# Designing a minibinder for a Bacteroidales DNA-binding protein

Target, a DNA-binding protein from Bacteroidales: MDTLCYIREIYQAISEFEIFFHQKYGISLNEGMLLCSLKNGSLPAGEIAKKLNLSQSNTSKVLKSVESKKLVKRTLGEKDRRQIYYLLTSTGKNTIDNIKCEKENMPSLLKCLVENANNPKP

Starting binder: SNNLPDLSEEQEELLEDVAEVMEEKMKKGEEFSLSFEEFKKFSPKARRMLLKVLRGEDEGGGMEKFFMVIFGKNFGKIRENILRKAEEEEKQ

Here is the predicted structure of the unmutated complex.
Amino acid sequence: MDTLCYIREIYQAISEFEIFFHQKYGISLNEGMLLCSLKNGSLPAGEIAKKLNLSQSNTSKVLKSVESKKLVKRTLGEKDRRQIYYLLTSTGKNTIDNIKCEKENMPSLLKCLVENANNPKP
Amino acid sequence: SNNLPDLSEEQEELLEDVAEVMEEKMKKGEEFSLSFEEFKKFSPKARRMLLKVLRGEDEGGGMEKFFMVIFGKNFGKIRENILRKAEEEEKQ
């Protein structure tokens, strides 16, 4: 069961990091990742879900949450005015200024744990 | 101890079945992935839990994040393949 114990440690580390992230930044990890996905411009919900590799349902819940916190706002697309796009507010931009938005939505600590999981101890 | 919630029986069985697949992939030097055939060998509780996770019905999203970490960029393809084939079987 060394592999199972290691996988449980990874799950626990992710949960602990989410608690730490929320305490430090005042938003959830998923909210932070969503805000980072909008750093370079607006996106519709479907593109956000693809970028985060999250389900549509979870993405919608996160969008509702950040919108209620006034971190994002809705706008209409220029080509298709029926399509809703999301973009950062000035508050949303300020919120992510000190968050590292890396290409992989995984902090360096969790990457080390994944690497160790790929080489489990005997 | 510190605010981490206890895992449900379904979550525990899911982690056990994932660990077995991961161990086999590591022994063979294969990239970590999960096929529908491997999913079908999971316990009934593990299968139900994974489907909840892939459908975004996992409260809090913590198990989804775990799978994103474990499977990396393959997670999207795993989600699409498993959900599509599971839905096809439910229609039968």

All structures and binding effects here are computed rather than measured, and they may be mistaken.

1. Problem: Binder Leu7, Ala19, Ile70 and Phe75 touch target Tyr11, Thr3/Leu4, Ile10 and Asn53, respectively. Would swapping the starting design for the L7Y, A19N, I70L, F75M variant improve our hit? Solution: No, a predicted setback. The variant has no reliable bound structure, so contacts cannot explain the loss.

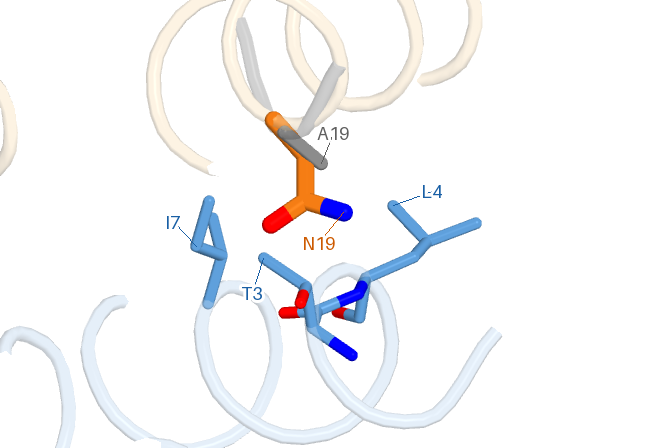
A19N laid onto the earlier pose near target Thr3, Leu4 and Ile7, with the old side chain gray, the new one orange and target residues blue. Each close-up shows one of several predicted models, with close polar atoms joined by dashes; the discussion ignores those that don't recur across predictions.

2. Problem: In binder helix 4, Phe66 rests against target Ile7, Ile10 and Tyr11, and Met68 against target Leu54. Is the F66Y, M68Y design stronger, weaker or unchanged? Solution: Weaker, by prediction, and its placement is uncertain. Hydroxyl groups may be costly to bury on these greasy surfaces, though either substitution could be responsible.

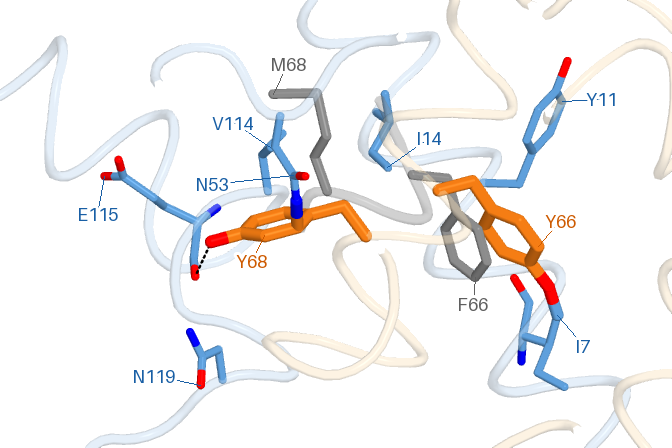
F66Y and M68Y, with target residues including Ile7, Tyr11, Ile14 and Asn53.

3. Problem: Binder Ala19 meets target Thr3 and Leu4, while binder Met68 meets target Leu54. Binder Met26 grazes target Thr3 and Pro120, and the binder's own Leu54 grazes target Ser55. How do A19M, M26T, L54Q and M68W alter the interaction? Solution: The predicted interaction is diminished. Larger side chains at 19 and 68 might crowd the interface, but no dependable structure confirms this.

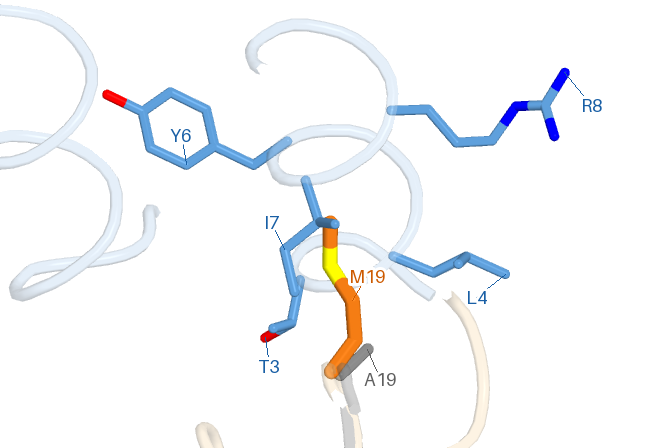
A19M laid onto the earlier pose near target Thr3, Leu4 and Ile7.

4. Problem: Binder Leu15, in helix 1, touches target Ile7, and binder Gly62, in helix 4, just reaches target Tyr11. Evaluate L15F with G62I: better, worse or equivalent? Solution: A better predicted binder, and the new running best. Phe15 spans target Ile7, Arg8 and Tyr11, while Ile62 meets target Tyr11 and Ser15. Together they probably bury more surface around that tyrosine.

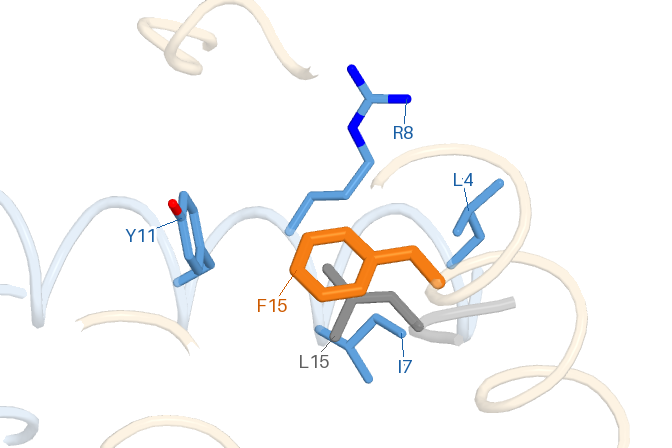
L15F beside target Leu4, Ile7, Arg8 and Tyr11.

5. Problem: Binder Phe15 now covers target Ile7, Arg8 and Tyr11. Does F15Y make a better binder? Solution: No, the prediction is far worse, with no convincing bound arrangement. The only addition is a hydroxyl, which may lack room or a hydrogen-bond partner.

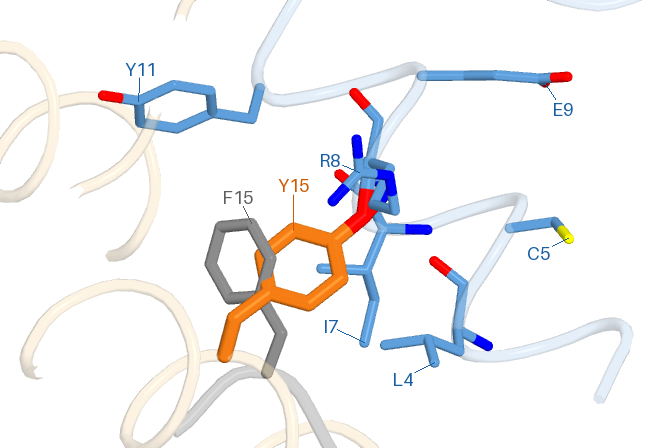
F15Y among target residues including Ile7, Arg8 and Tyr11.

6. Problem: Binder Phe15 occupies that same patch, and binder Phe75, in helix 5, leans on target Asn53. True or false: F15I with F75Y strengthens binding. Solution: False; predicted binding gets weaker. Tyr75 still meets target Asn53, but Ile15 keeps only target Tyr11, and the binder's N-terminal loop loses contacts. A short, branched side chain probably cannot cover what the ring does.

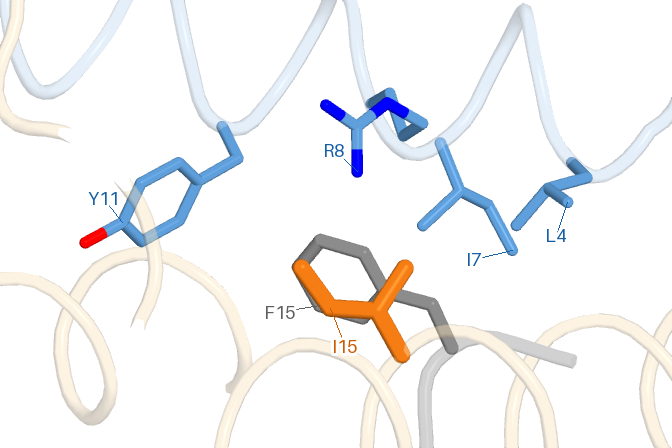
F15I beside target Leu4, Ile7, Arg8 and Tyr11.

7. Problem: Binder loop residue Pro5 lies against target Tyr11 and Gln12, while binder Glu23 brushes target Thr3. Would adopting P5N and E23H improve the running best? Solution: No, it is predicted to be a lateral change and is not kept. Asn5 makes no lasting contact, while His23 hydrogen-bonds to target Thr3. The effects may cancel, or both may be small.

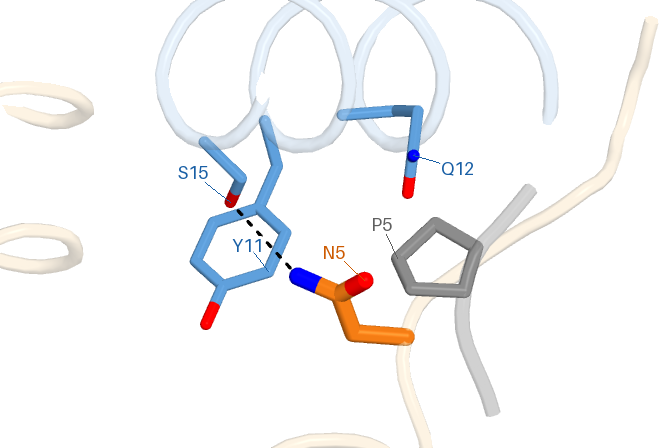
P5N near target Tyr11, Gln12 and Ser15.

8. Problem: Binder Phe15 contacts target Ile7, Arg8 and Tyr11, and binder Met68 now meets target Met106. Binder Gly72 and Lys91 have no consistent partners. Sort F15L, M68R, G72L plus K91E: stronger, weaker or no change? Solution: Far weaker in the prediction, with no trustworthy pose. Losing the ring or placing a charge on a nonpolar surface could explain it.

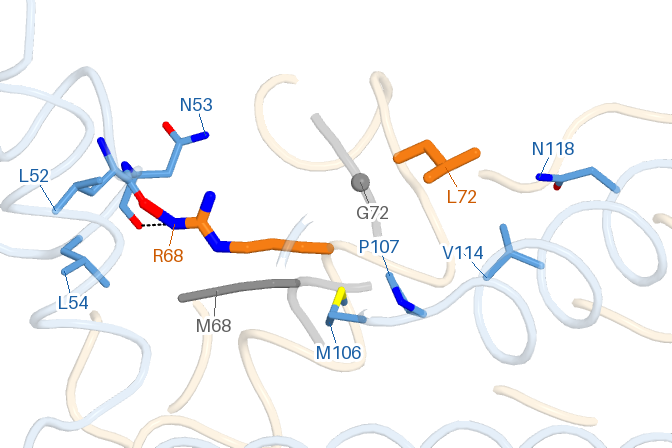
M68R and G72L, with target residues including Asn53, Leu54 and Met106.

9. Problem: Binder Leu7, in the N-terminal loop, touches target Tyr11. How does L7I alter the interaction? Solution: The predicted interaction is about the same, so leucine stays. Ile7 still reaches target Tyr11. Binder Pro5 loses its contacts and binder Phe15 loses target Arg8, suggesting those contribute little.

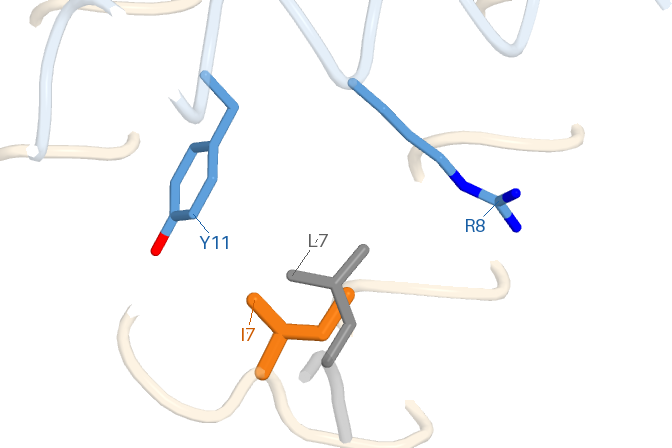
L7I near target Arg8 and Tyr11.

10. Problem: Binder Phe15 sits against target Ile7, Arg8 and Tyr11. Is F15W better, worse or equivalent? Solution: A far worse predicted binder, which cannot be placed reliably. As with tyrosine, being aromatic is not enough, and the site seems too tight for anything larger than phenylalanine.

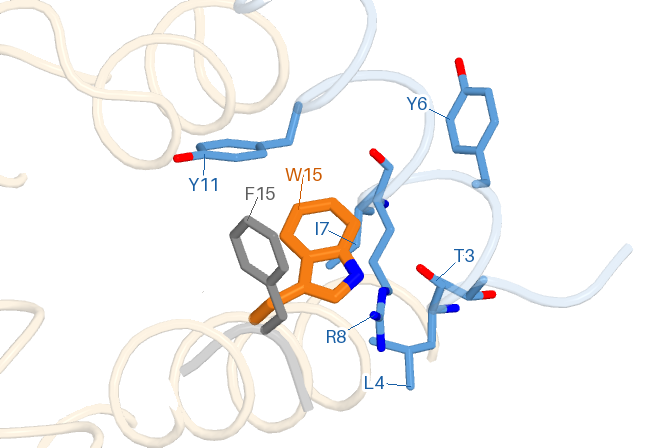
F15W laid onto the earlier pose near target Leu4, Ile7, Arg8 and Tyr11.

11. Problem: Binder Glu23 skims target Thr3, and binder Val69, in helix 4, contacts target Ile14 and Leu110. Do E23A and V69I make a better binder? Solution: No, a worse one is predicted. Ala23 settles against target Thr3, and Ile69 meets target Ile14 and Val114. These contacts do not explain the decline.

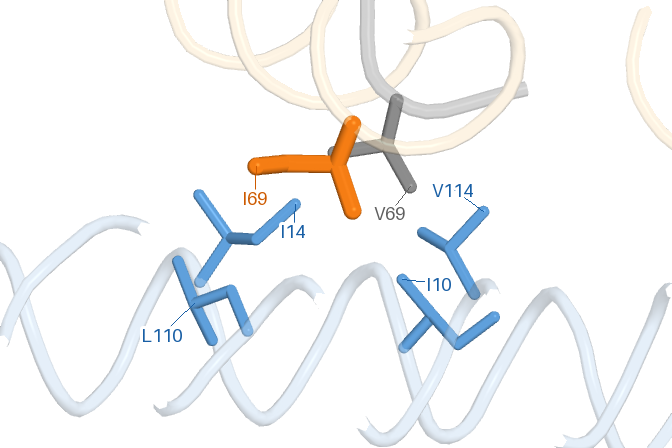
V69I among target Ile10, Ile14, Leu110 and Val114.

12. Problem: Binder Lys65, in helix 4, lies along target Ile14, Leu29 and Met106, with a salt bridge to target Glu18 and a hydrogen bond to target Asn30. True or false: K65L strengthens binding. Solution: True, predicted binding improves, and K65L is carried forward. Leu65 nestles against target Leu29, Asn30 and Met33, and binder Gly56 and Glu64 gain hydrogen bonds to the target. Stripping water from lysine in this largely nonpolar site probably costs more than its polar bonds repay.

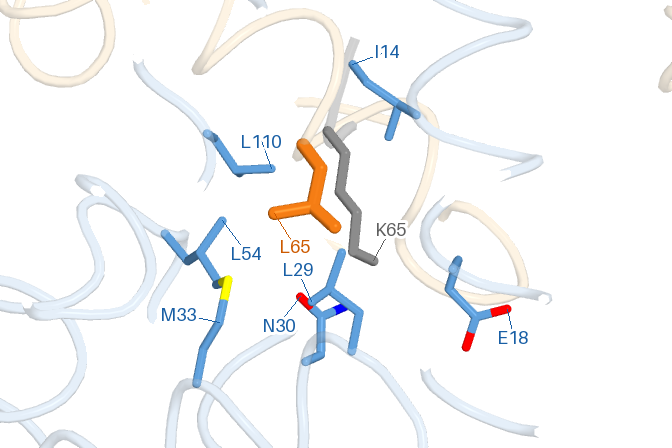
K65L among target residues including Glu18, Leu29, Asn30 and Met33.

13. Problem: Binder Leu4, Glu16, Glu23 and Arg79 touch target Gln12, Leu4, Thr3 and Ser55, respectively. Would switching to L4K, E16M, E23Q and R79Q improve our hit? Solution: No, a computed setback. Gln79 hydrogen-bonds to target Ser55, but binder Glu64 loses its bond to that serine. In the binder, Met16 keeps its partner, Gln23 loosens and Lys4 disengages. The losses may outweigh the new bonds.

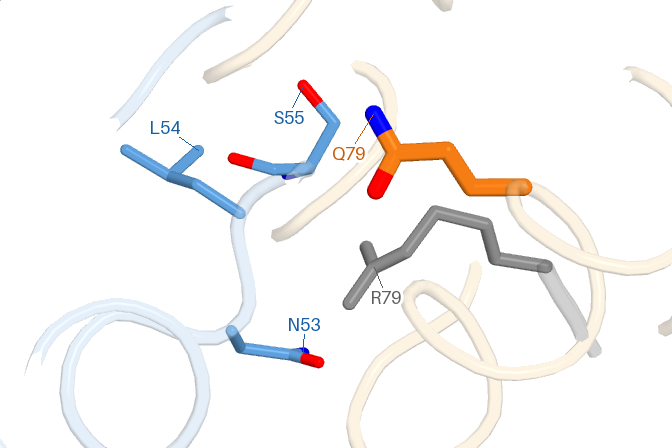
R79Q beside target Asn53, Leu54 and Ser55.

14. Problem: Binder Val21, in helix 1, has no persistent contact with the target. Which bin fits V21A: stronger, weaker or no change? Solution: No predicted change, and valine stays. Ala21 is also off the interface, which likely explains the tolerance.

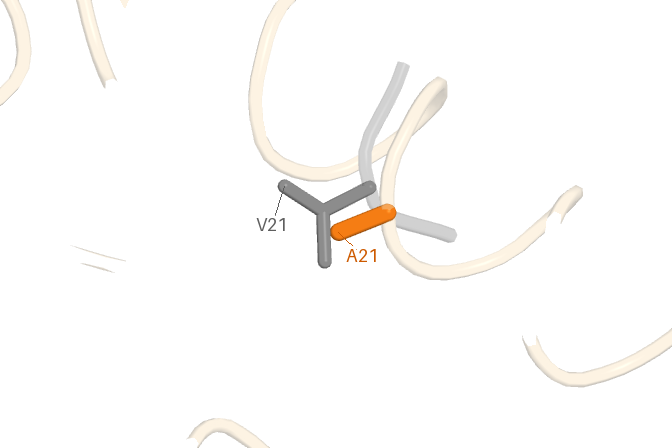
V21A, with no target residue close enough to draw.

15. Problem: Binder Val69 now touches target Ile14 and Val114, binder Gly76 grazes target Asn53, and binder Glu31 and Arg48 lack stable target contacts. How do E31P, R48K, V69I and G76A alter the interaction? Solution: The predicted interaction is enhanced, and all four join the running best. Ile69 adds target Leu113, and the Ala76 backbone hydrogen-bonds to target Asn53. Binder Pro31 and Lys48 stay off the interface. Alanine may steady helix 5, and proline its loop. V69I also appears in the unfavorable design 11, so credit belongs to the combination.

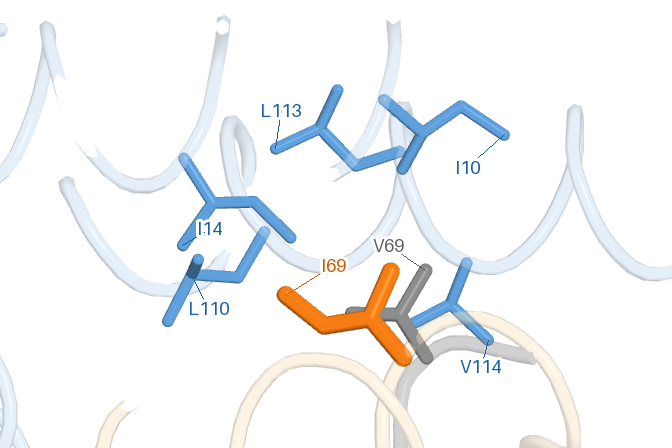
V69I among target Ile10, Ile14, Leu110, Leu113 and Val114.

16. Problem: Binder Phe15 still covers target Ile7, Arg8 and Tyr11, while binder loop residue Glu57 brushes target Lys61. Evaluate F15V with E57Q: better, worse or equivalent? Solution: Far worse, by prediction. Val15 hardly reaches target Leu4, Ile7 and Arg8, whereas Gln57 keeps the same light contact. The gap left by the ring is the likelier cause.

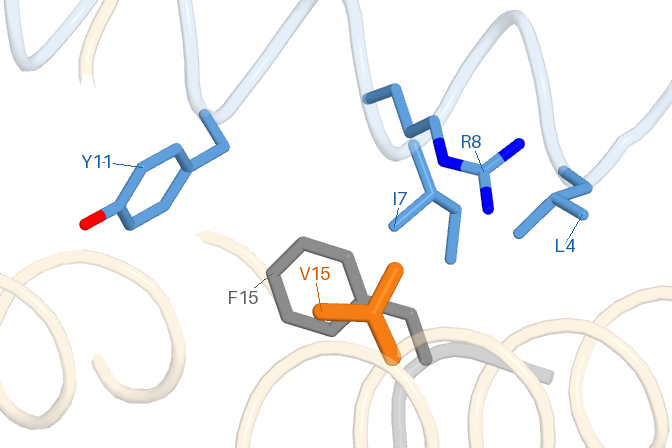
F15V beside target Leu4, Ile7, Arg8 and Tyr11.

17. Problem: Binder Leu54, in helix 3, makes only glancing contact with target Ser55. Does L54V make a better binder? Solution: No, it is predicted to be worse. Val54 keeps that contact, but binder Met68 and Phe75 lose target Leu54 and Asn53, despite gains elsewhere. Valine is shorter and less suited to helices, so it may shift the binder's internal packing.

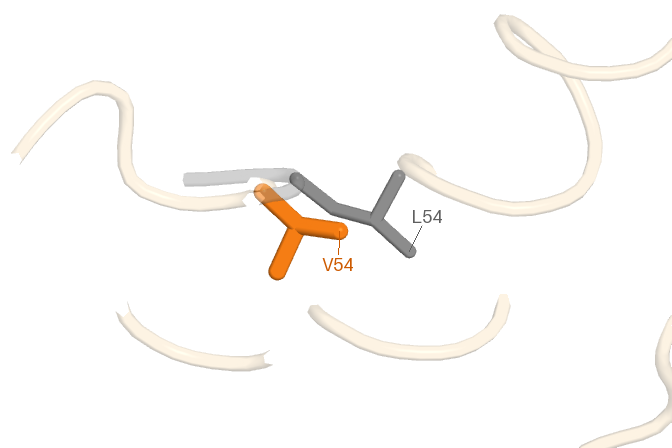
L54V, with no target residue near enough to show.

18. Problem: Binder Ile62, Met63 and Phe66 all touch target Tyr11. Ile62 also meets target Glu18, and Phe66 target Ile7, Ile10 and Ile14, while binder Arg79 rests on target Ser55. True or false: I62R, M63D, F66W and R79N strengthen binding. Solution: False; predicted binding gets far weaker. Arg62 forms a salt bridge with target Glu18 and a hydrogen bond with target Ser15, and Trp66 hydrogen-bonds to the backbone of target Ile7. However, binder Asp63 nearly loses target Tyr11, and binder Asn79 disengages. Burying charges around the tyrosine may cost more than the new bonds return.

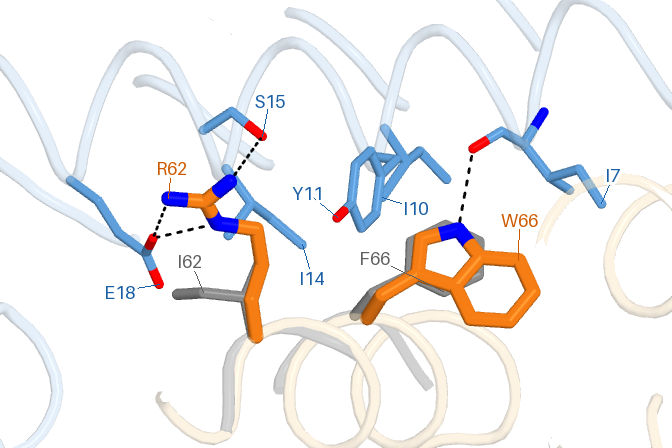
F66W and I62R with target Ile7, Ile10, Tyr11, Ile14, Ser15 and Glu18.

19. Problem: Binder Ile70, in helix 4, contacts target Ile10. Would swapping the running best for the I70L variant improve it? Solution: No, the prediction is a lateral change, so isoleucine stays. Leu70 only skims target Ile10 and Ala117, suggesting that close packing here is not essential.

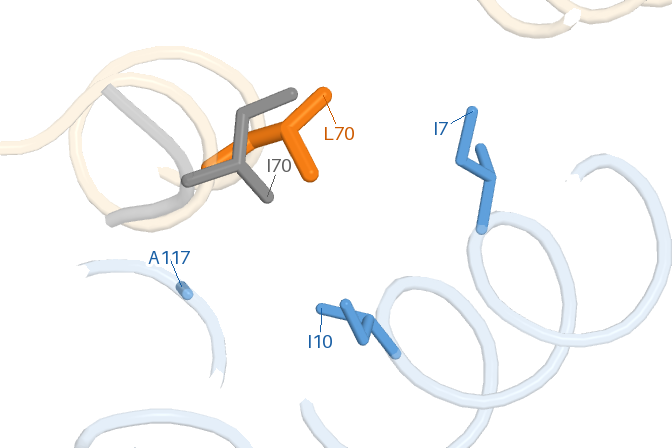
I70L near target Ile7, Ile10 and Ala117.

Design 15 is the best overall and is predicted to be far better than the start, with a confidently modelled interface. It carries L15F, E31P, R48K, G62I, K65L, V69I and G76A.

Final binder: SNNLPDLSEEQEELFEDVAEVMEEKMKKGEPFSLSFEEFKKFSPKARKMLLKVLRGEDEGGIMELFFMIIFGKNFAKIRENILRKAEEEEKQ

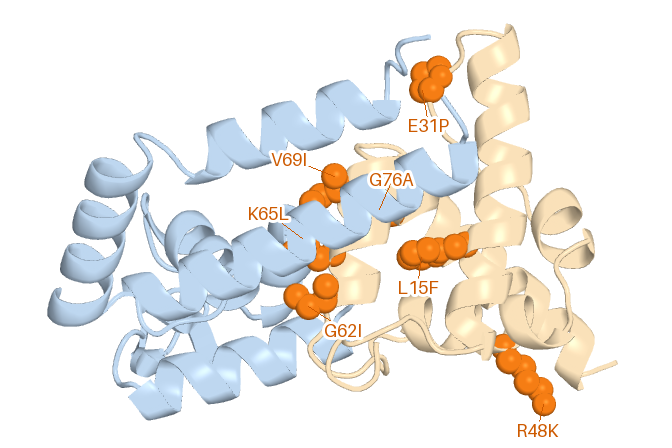
The final complex, with the target pale blue, the binder pale orange and side chains that differ from the start as orange spheres.

For this target, the predictions favor a closely fitted hydrophobic face built from binder helices 1 and 4. Position 15 is best served by phenylalanine, covering target Ile7, Arg8 and Tyr11. Position 65 prefers leucine to lysine beside target Leu29 and Met33, even at the price of a salt bridge. Binder Ile62, Met63 and Phe66 surround target Tyr11, and binder Ile69 reaches target Ile14, Leu113 and Val114, although none of these four positions is tested alone. Hydrogen bonds complete the modelled interface: binder Glu64 engages target Ser55 and Asn58, and the binder's backbone engages target Asn53 and Lys61.

The predictions tolerate exchanging leucine and isoleucine at binder positions 7 and 70. They argue against tyrosine or tryptophan at 15, and every combination with a smaller residue there also fares worse. They likewise disfavor shortening the supporting binder Leu54 to valine and, more tentatively, adding charges at 62, 63 or 68. On this surface, they favor preserving the nonpolar fit over adding polar bonds.